# Tuning a minibinder against MJ0123

The target is the uncharacterized protein MJ0123 from Methanocaldococcus jannaschii.

Target sequence: MKINENKKDIKDIVNEILISLNINESINIEIKPMKQKIASFSFKTKTLRLNKYVVENFDEELLHYIILHELIHFKIKSINHGIKFENELRNYFSKNECDEIELKIIQKLI

Starting binder: SDEEEMRILAKIKRPLFKRLRRLEKQAASGSPRVIRKIRRAKAILNPLAKRYLSLAGLSSSSQ

Here is the predicted structure of the unmutated complex.
Amino acid sequence: MKINENKKDIKDIVNEILISLNINESINIEIKPMKQKIASFSFKTKTLRLNKYVVENFDEELLHYIILHELIHFKIKSINHGIKFENELRNYFSKNECDEIELKIIQKLI
Amino acid sequence: SDEEEMRILAKIKRPLFKRLRRLEKQAASGSPRVIRKIRRAKAILNPLAKRYLSLAGLSSSSQ
Repeated sequence: MKINENKKDIKDIVNEILISLNINESINIEIKPMKQKIASFSFKTKTLRLNKYVVENFDEELLHYIILHELIHFKIKSINHGIKFENELRNYFSKNECDEIELKIIQKLI
Repeated sequence: SDEEEMRILAKIKRPLFKRLRRLEKQAASGSPRVIRKIRRAKAILNPLAKRYLSLAGLSSSSQ
């Protein structure tokens, strides 16, 4: 459980991203130990699952990227050849910025 | 399996990240040669990172 009052609560980060993406649907948020995944989204249950270690140990920059990535899939609700996903992601990050953030994420997992 | 592939990818990435970290420490001087070496190391690491993260639930261009 987080006790850092200077860091945003994970629910606040999720809500900010939902608003930014113009997602008007409610979703469920689960934070739990996960062996192989850092995050997942279930369309069937509308559930965003976040790895407990990741939530507790990653900074807001990395958490924002992870949550944004998952919620873009929910927003577009299909695999439209990736173009819609890329268009949404590019509203927030260039390709180089995505590459850098992903390297930071991997470094903290290894 | 996905778990086994992730384990293999982690083993391959480990020495490359050590090399990148050493290069990044040298970059404090602003040397163009060091910066180019960093860029080349990242070019090798980026596709491996994307594959690893896709298996970890974070697909960049999911199909």

Every structure and binding effect described here is predicted by computation rather than measured.

## The second helix and the tail

Against the target, the Lys42→His design is predicted to perform worse than the starting binder, which remains the current lead. Lys42, in the binder's second helix, lies against target Leu103 and forms a salt bridge with target Glu100. Histidine, shorter and mostly uncharged, keeps only the leucine contact, so the lost charge pair is a likely cause.

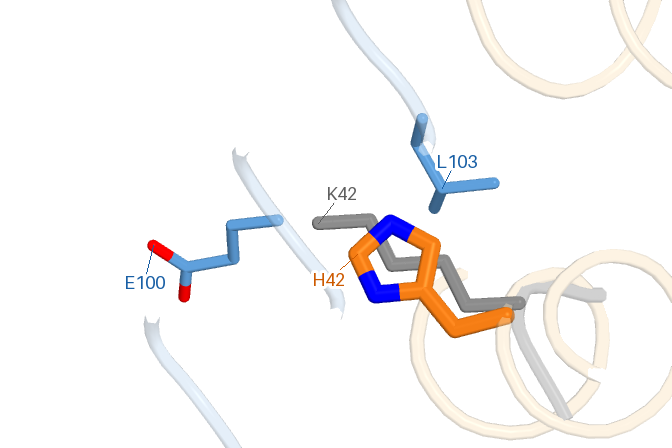
Lys42→His beside target Glu100 and Leu103, with the old side chain gray, the new one orange and target residues blue. Here and below, any dashes link polar atoms that lie close in one sampled model; a bond that most other predictions lack is treated as absent in the text.

If Gly57→Gln and Gln63→Gly go ahead in the binder's tail, the current lead is expected to remain the better binder by far. Gly57 only grazes the target, whereas glutamine presses against target Ile38 and His69 and hydrogen-bonds to Glu70. Gly63 adds a backbone hydrogen bond to target Ser42. The binder shifts, however, and its Phe17 leaves target Leu103, suggesting that the new contacts come at the expense of the overall fit.

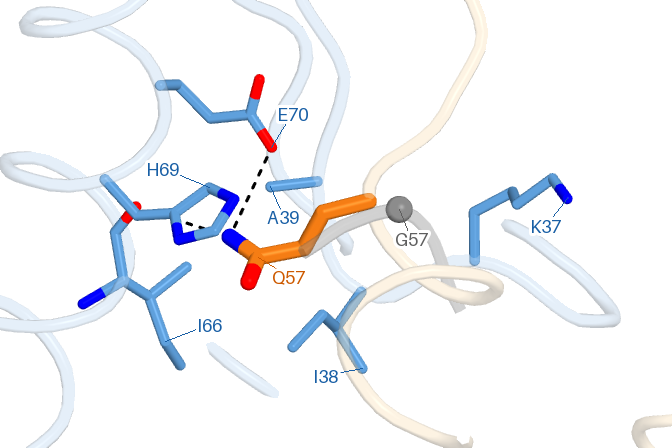
Gly57→Gln among target Ile38, Ile66, His69 and Glu70.

With Glu3→Gln and Tyr52→His in place, predicted binding is stronger, and this design becomes the current lead. Position 3, in the first helix, touches target Gln36 either way. In the second helix, His52 keeps the tyrosine's contact with target Ile106 but gives up Leu109, while binder Arg14 and Phe17 settle against target Ile110. This design alone cannot separate the two substitutions.

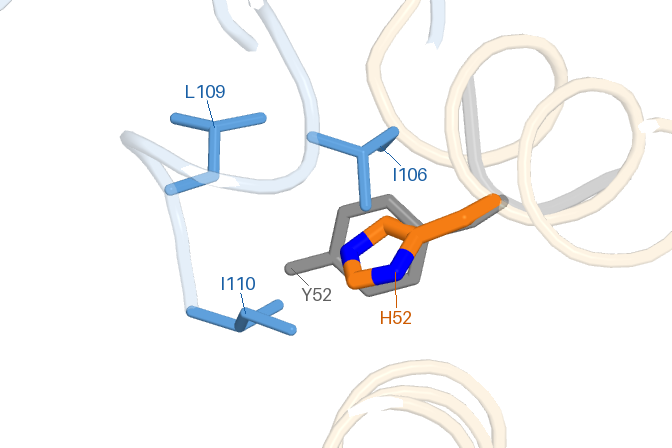
Tyr52→His near target Ile106, Leu109 and Ile110.

The Ser60→Thr form performs on a par with the current lead in the predictions and is not carried forward. This tail serine has no lasting partner, while threonine, with its extra methyl group, rests on target Phe85. An added contact need not bring an advantage.

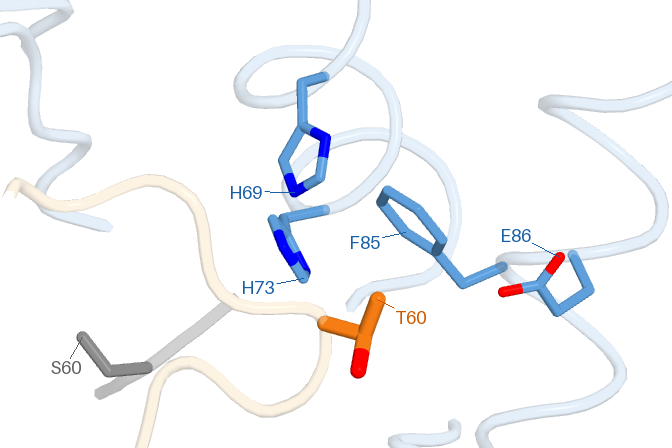
Ser60→Thr near target His73 and Phe85, with the old binder overlaid on the new pose.

## The helix ends and the adjoining loop

Should Met6→Asn go ahead, the current lead is predicted to be much the better binder. Met6, early in the first helix, leans on target Gln36, and with asparagine there the binder cannot be placed reliably. A short polar side chain may be a poor replacement for a long nonpolar one, though no dependable new contacts confirm this.

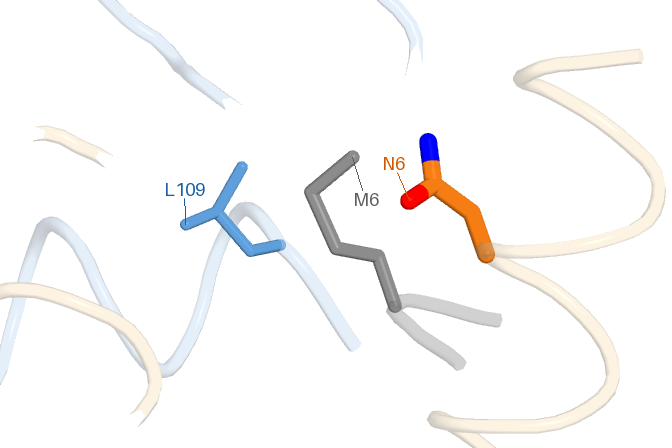
Met6→Asn with target Leu109, the old binder overlaid on the new pose.

With the reversal His52→Tyr, computed binding is weaker than for the current lead. Both rings touch target Ile106, but with tyrosine, binder Ala10 and Arg14 lose target Ile110, and binder Lys50 loses its salt bridge to target Glu102. This isolates a benefit of histidine, perhaps because its smaller ring lets both helices sit better.

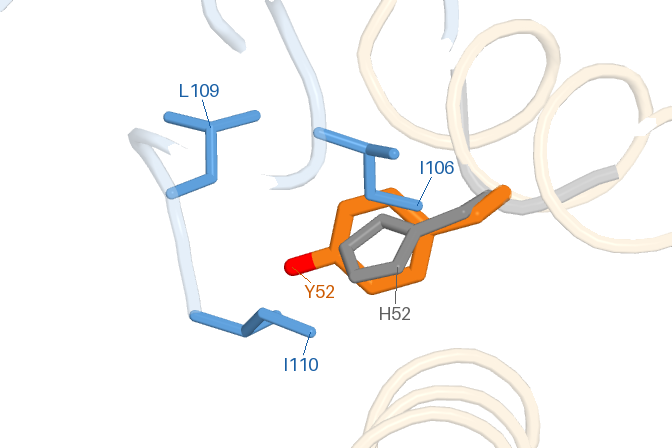
His52→Tyr beside target Ile106, Leu109 and Ile110.

The form carrying Ala56→Asp and Gly57→Val is predicted to perform far worse than the current lead. Ala56 ends the second helix, nestling against target Ile38 and sharing a backbone hydrogen bond with it. The variant has no trustworthy bound arrangement. A charge beside that isoleucine, or a branched residue in place of flexible glycine, could each be responsible.

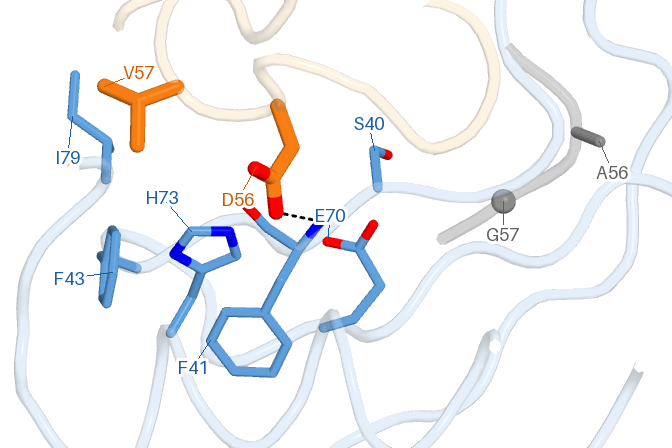
Ala56→Asp and Gly57→Val near target Phe41, Glu70 and His73, with the old binder overlaid on the new pose.

If Gln3→Glu and Ser62→Asp are made, the current lead is expected to remain the better binder. Position 3 still touches target Gln36. Unlike the unengaged serine, Asp62 forms salt bridges with target Arg90 and Lys95, but it also approaches the target's acidic Glu86 and Asp99. Repulsion may offset the attraction, although the change at position 3 could contribute too.

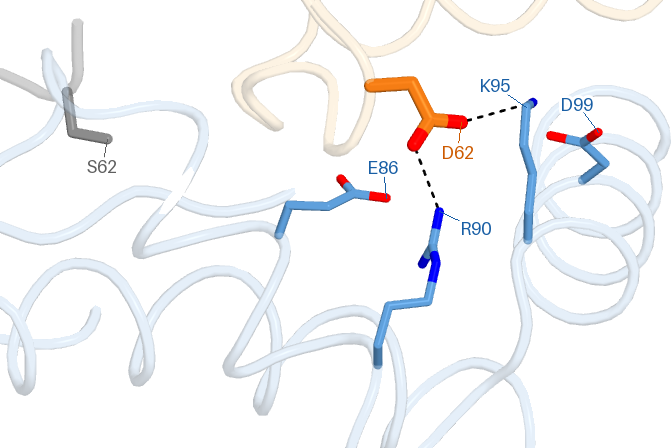
Ser62→Asp among target Glu86, Arg90, Lys95 and Asp99, with the old binder overlaid on the new pose.

With Ser59→Pro and Ser62→Ala in the tail, predicted binding is probably weaker than for the current lead. Pro59 makes a backbone hydrogen bond to target His73, which serine only brushes, and position 62 stays free. The cost may lie farther away, where binder Gln3 loses target Gln36 and binder Lys42 loses target Leu103.

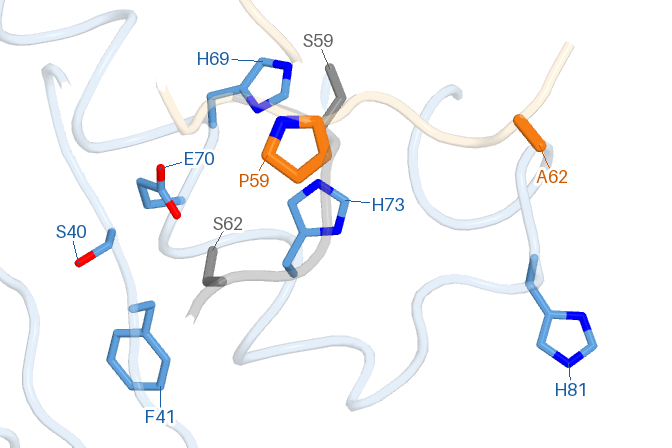
Ser59→Pro and Ser62→Ala near target His69, His73 and His81.

Against the target, the design combining His52→Tyr and Leu55→Phe is modelled as worse than the current lead. Tyr52 reaches target Leu109 as well as Ile106, but Phe55, late in the second helix, lacks the leucine's backbone hydrogen bond to target Lys37. Several first-helix contacts also disappear. Since tyrosine is unfavorable alone, the phenylalanine's share is uncertain.

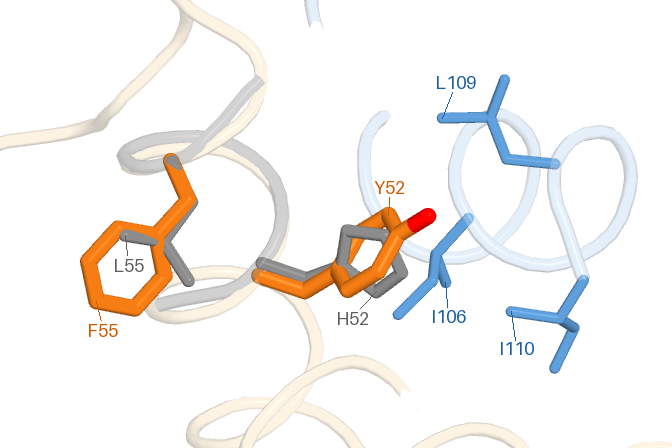
His52→Tyr and Leu55→Phe, shown with target Ile106, Leu109 and Ile110.

## Along the helices and out to the tail

If Arg21→Trp and Gln63→Glu go ahead, the current lead is predicted to stay the better binder. Arg21, in the first helix, skims target Gln107, while tryptophan finds no stable partner. At the previously free tail tip, Glu63 only grazes target Ile79. These marginal contacts do not explain the decline.

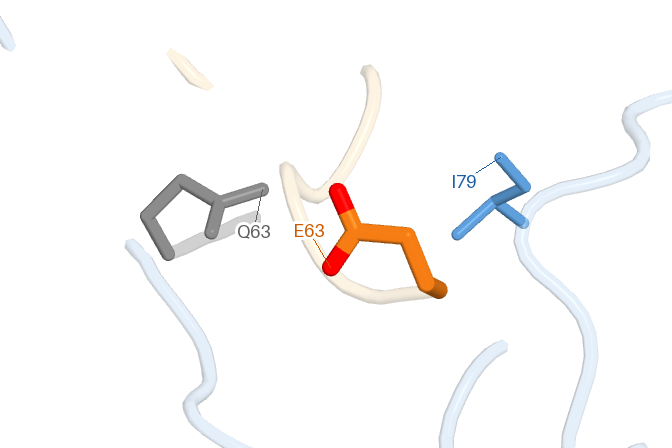
Gln63→Glu near target Ile79, with the old binder overlaid on the new pose.

With Arg14→Tyr and Ser59→Thr in place, modelled binding is weaker than for the current lead. Thr59 turns loose contacts into hydrogen bonds with target His69, His73 and His81. In the first helix, however, Tyr14 hardly reaches target Ile110, where the flexible arginine rests. That loss may outweigh the tail's gains.

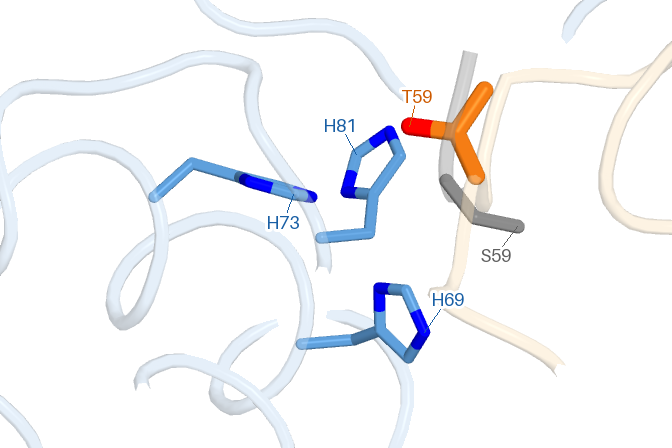
Ser59→Thr beside target His69, His73 and His81.

The form with Phe17→Ile and Lys42→Asn is computed to perform far worse than the current lead. From the first helix, the Phe17 ring spans target Leu103, Ile106, Gln107 and Ile110, whereas isoleucine retains only Gln107. Asn42 also forfeits the salt bridge to target Glu100. Both lost nonpolar cover and lost charge pairing plausibly contribute.

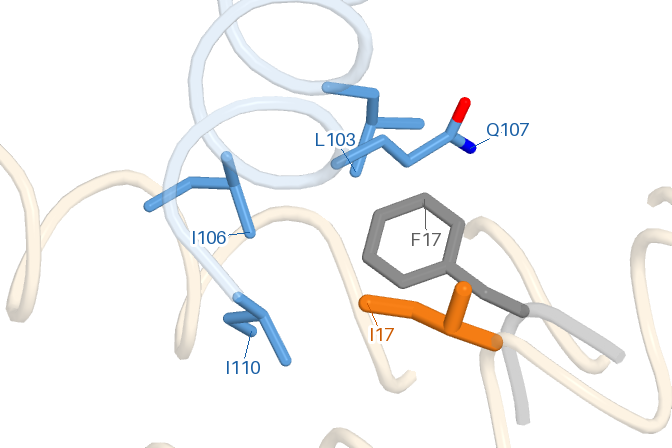
Phe17→Ile facing target Leu103, Ile106, Gln107 and Ile110.

If Lys13→Met goes ahead, the current lead is predicted to be outperformed, so this design takes its place. Lys13, in the first helix, lies against target Ile106 and Ile110. Methionine holds only Ile106 in this model, while binder Ser60 picks up target Phe85. The gain may come from placing an uncharged chain of similar length on a hydrophobic surface.

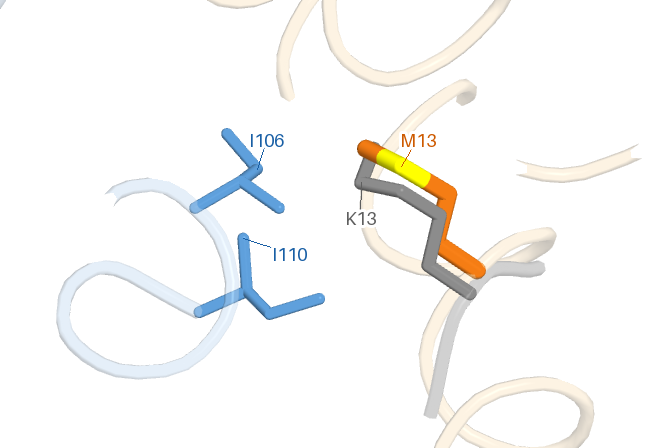
Lys13→Met beside target Ile106 and Ile110.

With Leu48→Phe added, predicted binding is slightly stronger than for the current lead, and the substitution is kept. Neither side chain at this second-helix position makes lasting contact with the target. Any effect is presumably indirect: binder Lys50 gains a salt bridge to target Asp99, and binder Ser59 a backbone hydrogen bond to target His81.

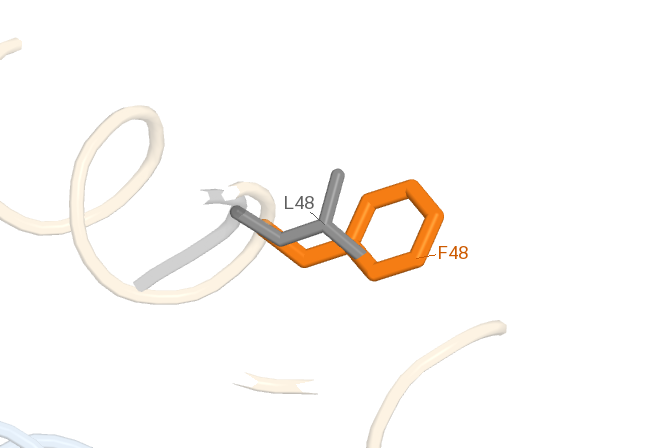
Leu48→Phe, with no target residue close enough to be drawn.

## The whole interface

The best design carries Glu3→Gln, Lys13→Met, Leu48→Phe and Tyr52→His. It is predicted to bind far better than the starting binder, with a confidently modelled interface.

Final binder: SDQEEMRILAKIMRPLFKRLRRLEKQAASGSPRVIRKIRRAKAILNPFAKRHLSLAGLSSSSQ

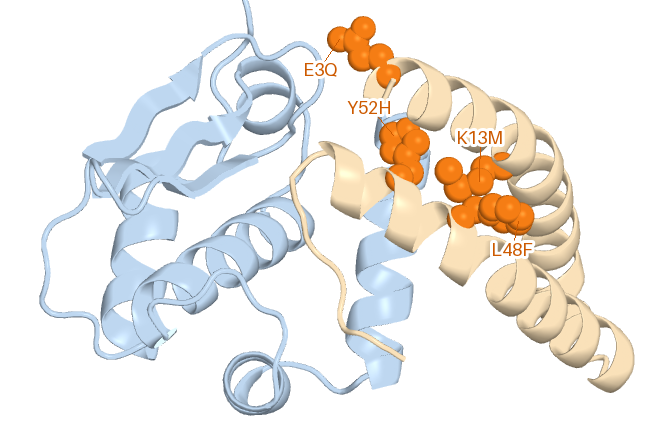
The final complex, with the target pale blue, the binder pale orange and side chains that differ from the start as orange spheres.

The predictions favor a binder that covers the target's hydrophobic Leu103, Ile106 and Ile110. On the binder, that means a broad ring at Phe17, methionine over lysine at 13 and histidine over tyrosine at 52, supported by Ala10 and Arg14. Beside this patch, binder Lys42 and Lys50 supply positive charges for target Asp99, Glu100 and Glu102. Away from the contact surface, phenylalanine at 48 helps slightly.

Around target Gln36 to Ile38, the favored binder keeps the long Met6, the small Ala56 and Gly57, the nonpolar Leu58 and the backbone hydrogen bonds of positions 55 and 56. The predictions argue against shortening and neutralizing Lys42 and, less cleanly because the substitutions are paired, against bulk at 57 or acid at 62. They also give no reason to trade helix contacts for extra ones in the tail.